A protein surface that mixes exposed hydrocarbon with charged side chains poses two problems at once. A binder has to cover the nonpolar groups closely, and it has to replace the water it strips from the polar ones. The site considered here, on a DUF1488 domain-containing protein from Noviherbaspirillum, is such a surface, made of helices and neighbouring loops. The binder is an antibody Fv. All structures and binding outcomes below are computed predictions, and none has been measured.

Target sequence: MNQPVSTPRLSPEGVAFTVVVDYARHDCLITTQALCKLRAFDSNDPDADIMGIFKAFEANIHGIARRLAAAGVAGSPLVLRPETFTSPRTQ

Starting Fv: VH: EVKLEESGGGLVQPGGSMKLSCVASGFKLSAVEVNWVRQSPEKGLDWVAEIRDKDGKVVTHYAESVKGRFTISRDDSKNSVYLQMNNLRPEDTGIYYCTPSGPFKQYWGQGTLVTVSA VL: DVVMTQTPLSLPVSLGDQASISCRSSQSVLYSEGDTWLHWFLQKPGQSPKLLIYKVSNRGSGVPERFSGSGSGTDFTLKISRVEAEDLGVYFCSQDNYESLTFGGGTKLEIK

Folding the sequences together gives this model.
């Protein structure tokens, strides 16, 4: 029995959403640029709007946000940027 | 529909050169990280090279074993990635895969066989 | 380089069995900001490798729920709750946290 978190909200910067880790809510933002990265390759619909892309990958995005929150990554909101979705290998 | 095809492999003598191609349709190779990975019975899966965009610039990275001998490049007008291989050695023998990757998806082509033998 | 060690090298099973495959790294697979870029691939006979699990525990697109991944630090596990014939092949782990992308040597899942 998983309770939904608050409804995601579109903003100029991206999509705001929340995740719950250890009974604590964490405000999160995935940037428009990060969602465009998903649209460019991972999505089967290159014409999907930003909220459409978010909803198509919502479970994956929540999973990443929860892991980062659990690891103590700082920030309010916790921001998921294009580099969040890019291997750190070539830094 | 997504399609990905490697080509250009074959038999070559040690010290020789060869150029591999990876052509995609259904997505742009410039929008993703693209790796060359090779597979042989002796070494298993062995990463070779990477090309991607970072902050508006094309960046490349190479395995130490191929640095200075191999060059990865991309032609956006042909939606293709290439691997120029020079001064080939027997240990470069294997099936070479082009592996475009996004955060949640990864494609592997069918591979192209490179055999370096006297 | 980070060395990835898989055990067992061969895993004979009966259909319906649970299977467990281990991957150990020579150093911790944890990058700054707390994320772990440890992936699992399946190469079925005569096919190219395909992404199965990314970042420890996330199933790739179309991957059945019987596959699960877990672990942290240097020790990672892939489990198959009930092996089916389509699951046969060679499983590889990889790490993508450090300068070189490196792969485990593979575990062959086969019918005994």
């Amino acid at each position: 029995m998983n309770q939904p978190v608050s409804t995601p909200r579109l903003s100029p910067e991206g999509v705001a959403f929340t995740v719950v880790v250890d009974y604590a809510r964490h405000d999160c933002l995935i940037t428009t640029q990060a969602l465009c990265k998903l649209r460019a390759f991972d999505s089967n619909d290159p014409d999907a709007d930003i909220m459409g892309i978010f909803k198509a990958f919502e479970a994956n995005i929540h999973g990443i946000a929860r892991r980062l929150a659990a690891a103590g990554v700082a920030g309010s909101p916790l921001v998921l940027r294009p580099e969040t979705f890019t291997s750190p290998r070539t830094q | 529909e997504v399609k990905l095809e490697e080509s250009g492999g074959g038999l070559v003598q040690p010290g020789g050169s060869m150029k591999l191609s990876c052509v995609a349709s259904g997505f742009k190779l410039s929008a993703v990280e693209v790796n060359w990975v090779r597979q042989s019975p002796e070494k298993g899966l062995d990463w070779v090279a990477e090309i991607r965009d970072k902050d508006g610039k094309v960046v490349t990275h190479y395995a130490e074993s191929v640095k200075g001998r191999f060059t990865i490049s991309r032609d956006d007008s042909k939606n293709s990635v290439y691997l120029q291989m020079n001064n080939l050695r027997p240990e470069d023998t294997g099936i070479y895969y082009c592996t475009p990757s996004g955060p949640f998806k990864q494609y592997w082509g069918q591979g192209t066989l490179v055999t370096v033998s006297a | 380089d980070v060395v990835m060690t898989q055990t067992p090298l061969s895993l004979p099973v009966s259909l319906g069995d649970q299977a467990s495959i281990s991957c150990r790294s020579s150093q911790s697979v944890l990058y700054s900001e707390g994320d772990t870029w440890l992936h699992w691939f399946l190469q079925k006979p005569g096919q190219s490798p395909k992404l199965l699990i990314y970042k420890v525990s996330n199933r790739g697109s179309g991957v059945p729920e019987r596959f699960s991944g877990s672990g942290s630090g240097t020790d990672f596990t892939l489990k198959i709750s009930r092996v089916e014939a389509e699951d046969l092949g060679v499983y590889f782990c990889s790490q993508d946290n450090y300068e070189s992308l490196t792969f485990g040597g593979g575990t062959k899942l086969e019918i005994k």

Binder residues carry H: or L: for the heavy or light chain, and unprefixed residues belong to the target. Numbering runs sequentially along each chain and follows no antibody scheme. Each mutant is built on the incumbent, the best design so far, and compared with it.

The first mutant is L:N58I, in CDR-L2, where the asparagine hydrogen-bonds to Arg67. The modelled interaction gets stronger, and this mutant becomes the incumbent. L:Ile58 packs against Asn60, Gly63 and Ile64, while L:Val56 comes to rest on Arg67. A glycine leaves a shallow hollow on a helix, and covering it with hydrocarbon is probably worth more than an exposed hydrogen bond.

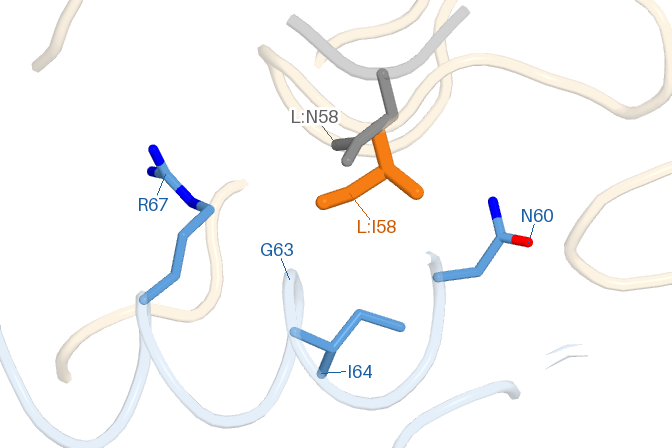
L:N58I beside Asn60, Gly63, Ile64 and Arg67, with the old side chain gray, the new one orange and target residues blue. Dashes in these pictures mark polar contacts in a single prediction; the discussion ignores those that don't recur across predictions.

H:V32L+L:W37Y alters a CDR-H1 valine that touches Phe41 and a framework tryptophan that lies across Phe85, Thr86, Ser87 and Pro88. The modelled interaction becomes far weaker. The complex cannot be placed with confidence, so new contacts are unknown. Losing the broad indole ring is a plausible cause, but the leucine could also be responsible.

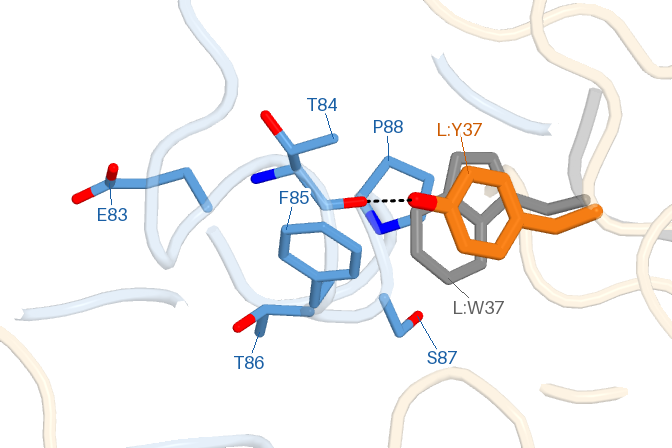
L:W37Y with the target stretch from Glu83 to Pro88.

Two glycines gain side chains in H:G102I+L:G34A. The first, in CDR-H3, grazes Phe41 and Asp42, and the second, in CDR-L1, grazes Arg67, Leu68 and Ala71. The result is a weaker modelled interaction. H:Ile102 reaches Leu38, Phe41 and Phe57, and L:Ala34 reaches Leu68, but H:Pro100 leaves Phe41. Either loop may depend on the backbone freedom of glycine.

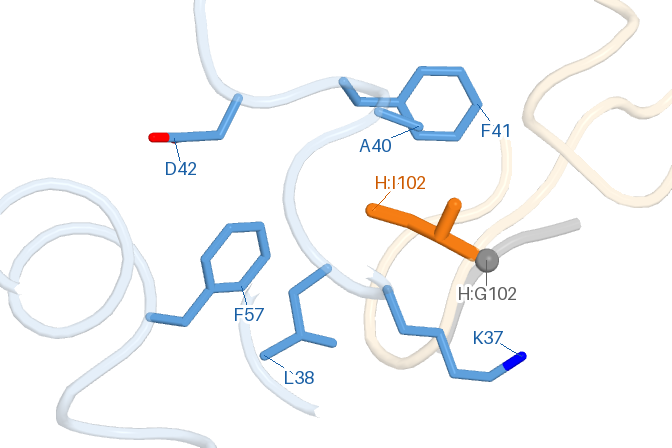
H:G102I among Lys37, Leu38, Ala40, Phe41, Asp42 and Phe57.

H:F27A replaces a CDR-H1 ring that rests on Phe41. The modelled interaction weakens. Alanine still touches Phe41, but a methyl group presumably covers much less of it than another aromatic ring does.

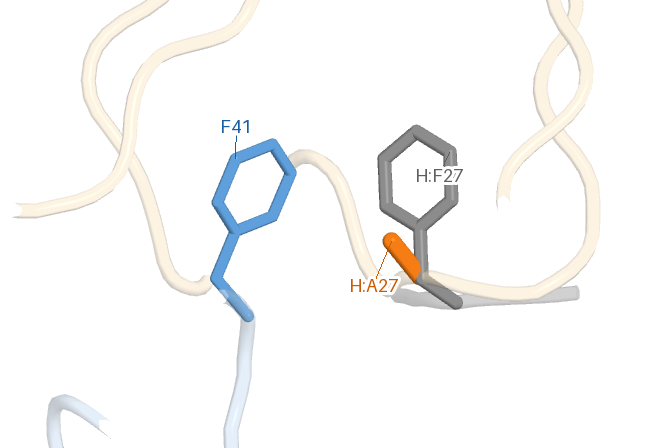
H:F27A next to Phe41.

In H:K54R+H:K105P, the CDR-H2 lysine is only loosely near Thr90 and Gln91. The CDR-H3 lysine packs on Phe41 and Asp42 and hydrogen-bonds to Asp42 and Asn44. Here the modelled interaction weakens greatly. H:Arg54 stays peripheral, H:Pro105 loses the hydrogen bonds, and H:Phe27 comes off Phe41. Proline restricts the backbone and has no amide hydrogen to donate, which makes it the likelier cause, although it is not tested alone.

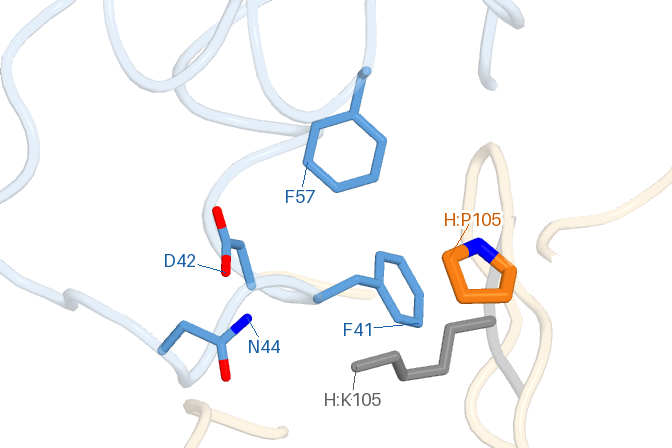
H:K105P with Phe41, Asp42, Asn44 and Phe57.

H:N35S+L:L101I changes two neighbours of Arg89: a CDR-H1 asparagine that only brushes it in the incumbent, and a CDR-L3 leucine that packs against it. This pair gives a weaker modelled interaction. Serine makes no steady contact, isoleucine keeps the packing, and L:Asp96 loses its salt bridge to Arg89. Either change might reshape the space around the arginine enough to separate the charges.

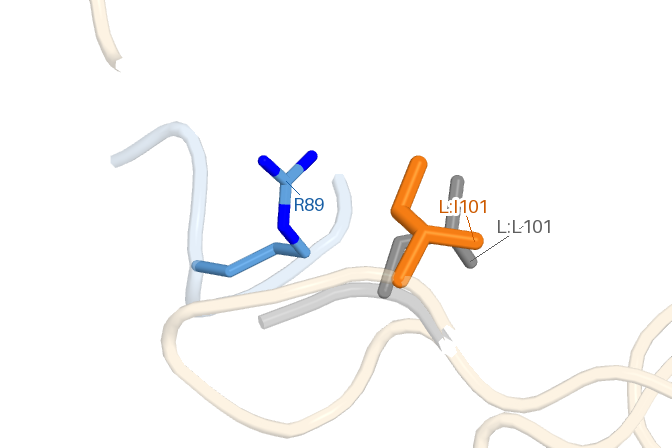
L:L101I beside Arg89.

H:F104I acts on the CDR-H3 ring that sits among Leu38, Phe57, Asn60, Ile64 and Phe85, with its backbone hydrogen-bonded to Asp42. A large loss of modelled interaction strength follows. Isoleucine keeps most of these neighbours but loses Ile64 and the hydrogen bond. Being nonpolar is apparently not enough in this pocket, where the shape of the ring seems to matter.

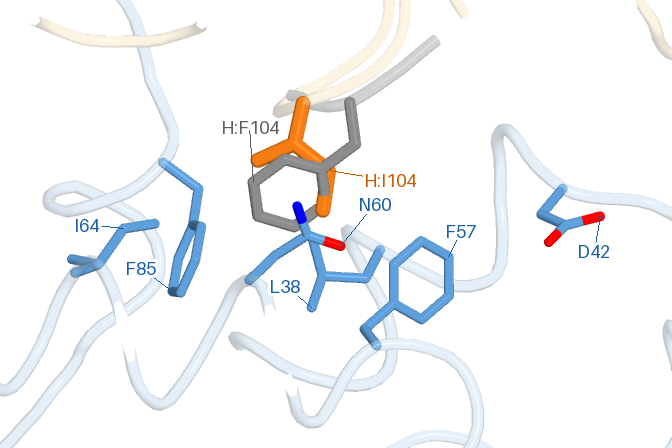
H:F104I among Leu38, Asp42, Phe57, Asn60, Ile64 and Phe85.

L:E33Q+L:I58V neutralizes a CDR-L1 glutamate lying loosely by Leu68 and Ala71 to Val73, and shortens the isoleucine on Asn60, Gly63 and Ile64. The modelled interaction comes out weaker. L:Gln33 packs on Ala71, while L:Val58 only skims Asn60 and Arg67. Valine may be too short to cover the helix, though the lost charge could contribute.

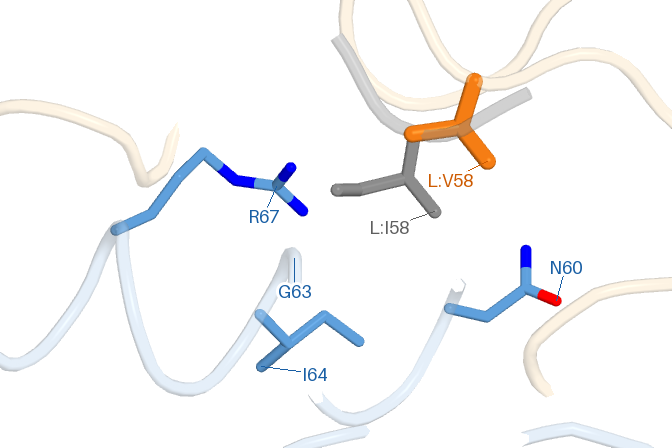
L:I58V with Asn60, Gly63, Ile64 and Arg67.

H:N35L puts a nonpolar side chain of similar size in place of the asparagine at the edge of Arg89. The modelled interaction is essentially unchanged, and the incumbent stays. Leucine makes equally faint contact, which suggests that the asparagine's amide contributes little.

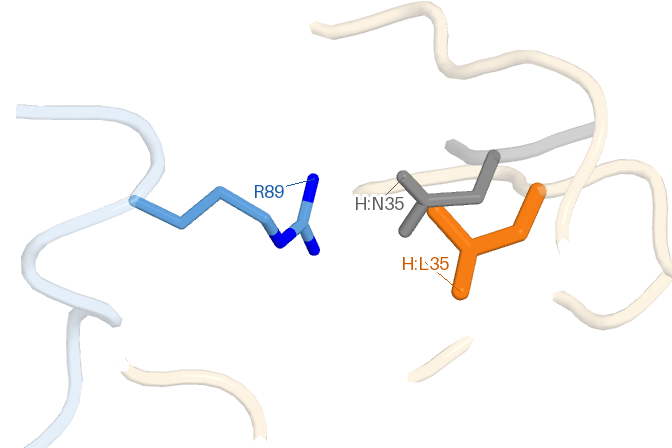
H:N35L near Arg89.

H:K105Q removes the charge from the lysine that contacts Phe41, Asp42 and Asn44. The modelled interaction gets weaker. Glutamine keeps the packing and its own backbone hydrogen bond to Asp42, but loses the bonds to Asn44 and to the backbone of Asp42. In this setting, the shorter, neutral side chain seems a poorer partner for that loop.

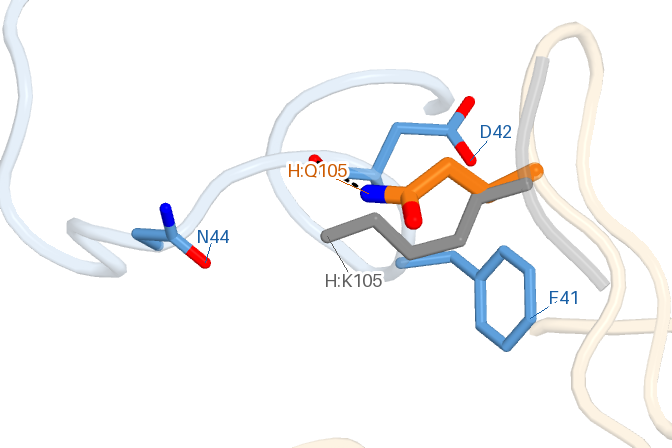
H:K105Q with Phe41, Asp42 and Asn44.

H:G102R returns to the glycine that skirts Phe41 and Asp42. Strength falls in the modelled interaction. Arginine hydrogen-bonds to the backbone of Leu38, but H:Pro103 leaves Lys37 and the salt bridge from L:Asp96 to Arg89 breaks. As with isoleucine, a bulky side chain here appears to gain contacts by disturbing existing ones.

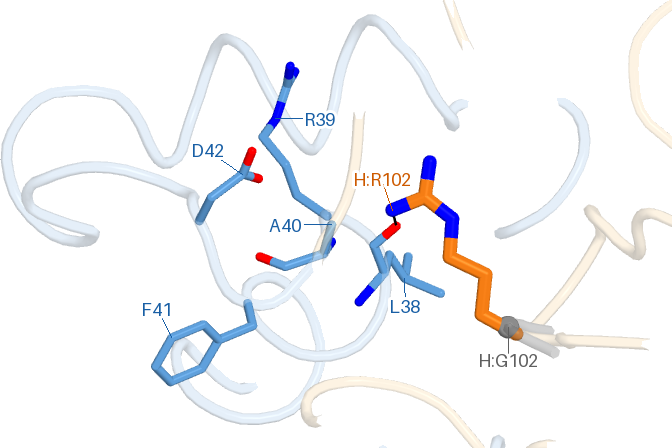
H:G102R alongside the target stretch from Leu38 to Asp42.

H:E33T replaces a CDR-H1 glutamate that pairs with Arg89 in the starting model but only grazes Ser87 in the incumbent. The modelled interaction is much weaker. Threonine hardly reaches Thr90, and several light-chain contacts vanish, including L:Ile58 on Gly63. The local contacts do not explain so large an effect, though negative charge near Arg89 may help position the Fv.

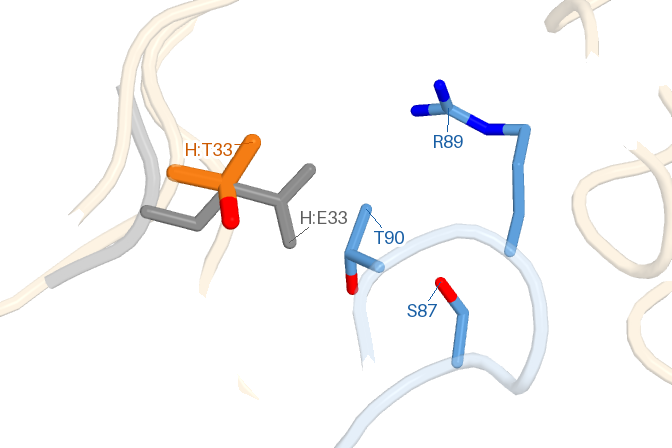
H:E33T with Ser87, Arg89 and Thr90.

H:S101F+H:K105Q combines two CDR-H3 substitutions, at a serine in marginal contact with Phe41 and at the lysine on Phe41, Asp42 and Asn44. The modelled interaction strengthens, and both substitutions pass into the new incumbent. H:Phe101 remains marginal, H:Gln105 packs only on Phe41, and L:Lys55 gains Ile64. Since H:K105Q alone is unfavorable, the phenylalanine evidently makes the difference, by itself or through the pairing. Its target contacts do not show why, but it may steady the loop.

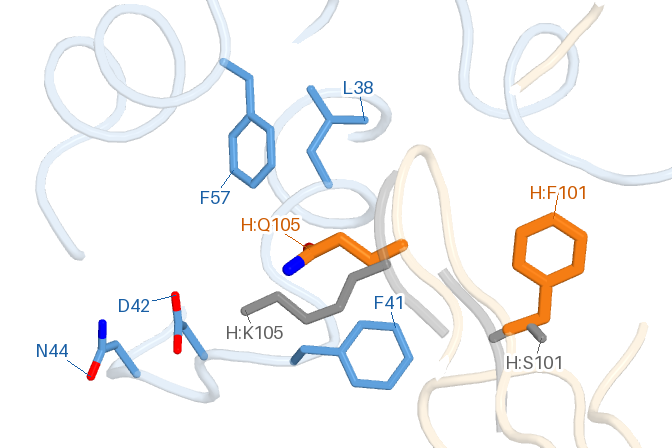
H:S101F+H:K105Q with Leu38, Phe41, Asp42, Asn44 and Phe57.

H:N35Q lengthens the asparagine bordering Arg89 by one methylene. This gives a stronger modelled interaction, and the substitution is carried forward. Glutamine itself scarcely touches Arg89, but H:Glu50 now packs on that residue and L:Tyr31 on Thr90, even as the positive H:Arg52 draws close to Arg89. The benefit is probably indirect. Leucine makes no difference on the earlier incumbent, so the extra reach may be what rearranges the neighbours.

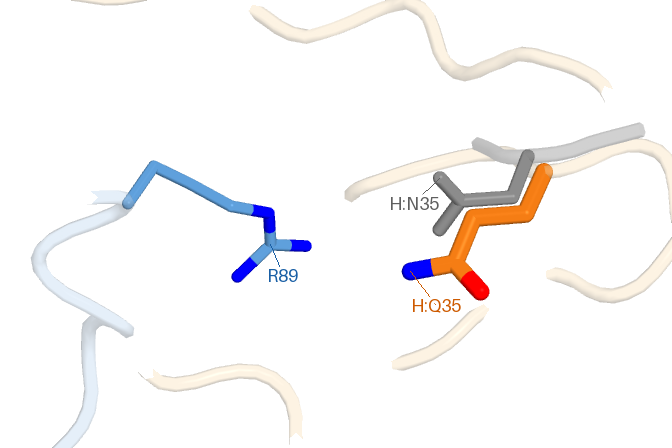
H:N35Q near Arg89.

H:F27I exchanges the ring resting on Phe41 for a branched aliphatic group. The modelled interaction weakens sharply. Isoleucine still meets Phe41, but across the interface H:Glu50 loses its packing on Arg89 and H:Arg52 shifts from Ser87 to Thr90. Together with the alanine result, this suggests that the ring helps hold the whole pose.

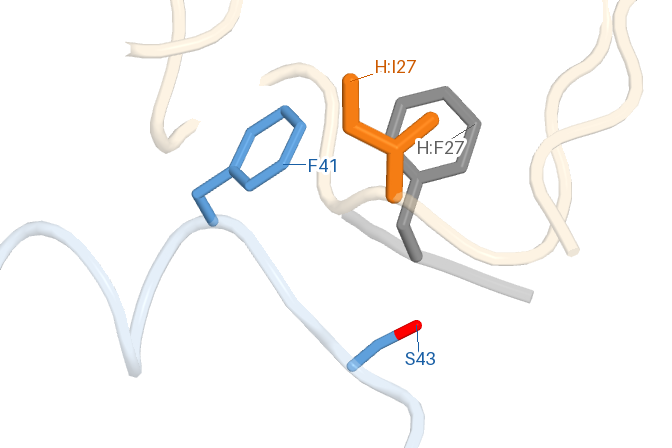
H:F27I with Phe41 and Ser43, the old binder laid onto the new pose.

H:F104Y adds a hydroxyl to the ring enclosed by Leu38, Phe57, Asn60, Ile64 and Phe85. The outcome is a far weaker modelled interaction. Tyrosine loses Phe57 and Ile64, and the salt bridge from H:Glu33 to Arg89 also disappears. The pocket probably has neither room nor a polar partner for the hydroxyl.

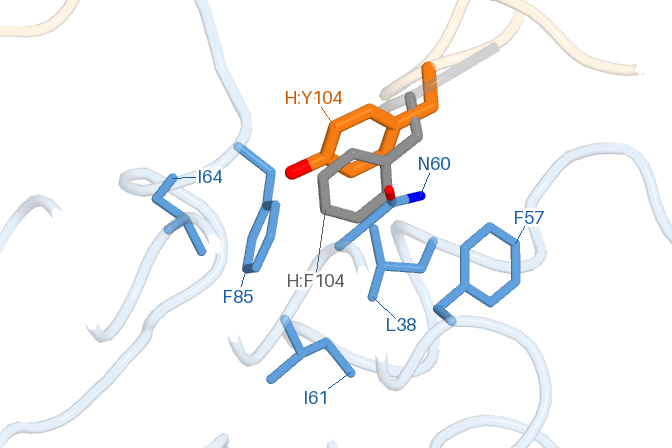
H:F104Y among Leu38, Phe57, Asn60, Ile61, Ile64 and Phe85.

The best design overall is therefore L:N58I+H:S101F+H:K105Q+H:N35Q. Its modelled interaction is far stronger than that of the starting Fv, and its interface is predicted with confidence.

Final Fv: VH: EVKLEESGGGLVQPGGSMKLSCVASGFKLSAVEVQWVRQSPEKGLDWVAEIRDKDGKVVTHYAESVKGRFTISRDDSKNSVYLQMNNLRPEDTGIYYCTPFGPFQQYWGQGTLVTVSA VL: DVVMTQTPLSLPVSLGDQASISCRSSQSVLYSEGDTWLHWFLQKPGQSPKLLIYKVSIRGSGVPERFSGSGSGTDFTLKISRVEAEDLGVYFCSQDNYESLTFGGGTKLEIK

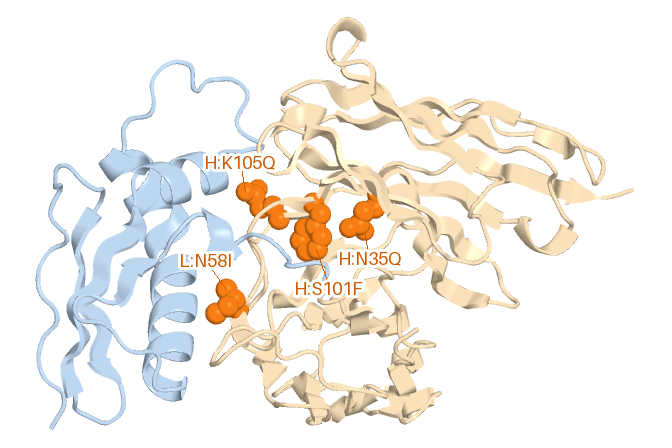
The final complex, with the target pale blue, the binder pale orange and the side chains that differ from the start as orange spheres.

For this target, the predictions favor closely fitted nonpolar groups on the helices and on Phe41. The pocket formed by Leu38, Phe57, Ile64 and Phe85 prefers phenylalanine at H:104 to either isoleucine or tyrosine. Phe41 prefers an aromatic partner at H:27, and the helix around Gly63 suits isoleucine at L:58. The best model also keeps L:Trp37 across Phe85 to Pro88 and pairs Arg89 with the carboxylates of H:Glu33, H:Glu50 and L:Asp96.

Positions with little direct contact matter too. The predictions favor glutamine at H:35 and glycine at H:102, and they support glutamine at H:105 only alongside H:Phe101. They argue against bulk at H:102, against removing the acid at H:33 and, less certainly, against proline at H:105. Above all, they disfavor gaining a local contact at the cost of the aromatic packing or the salt bridges around Arg89.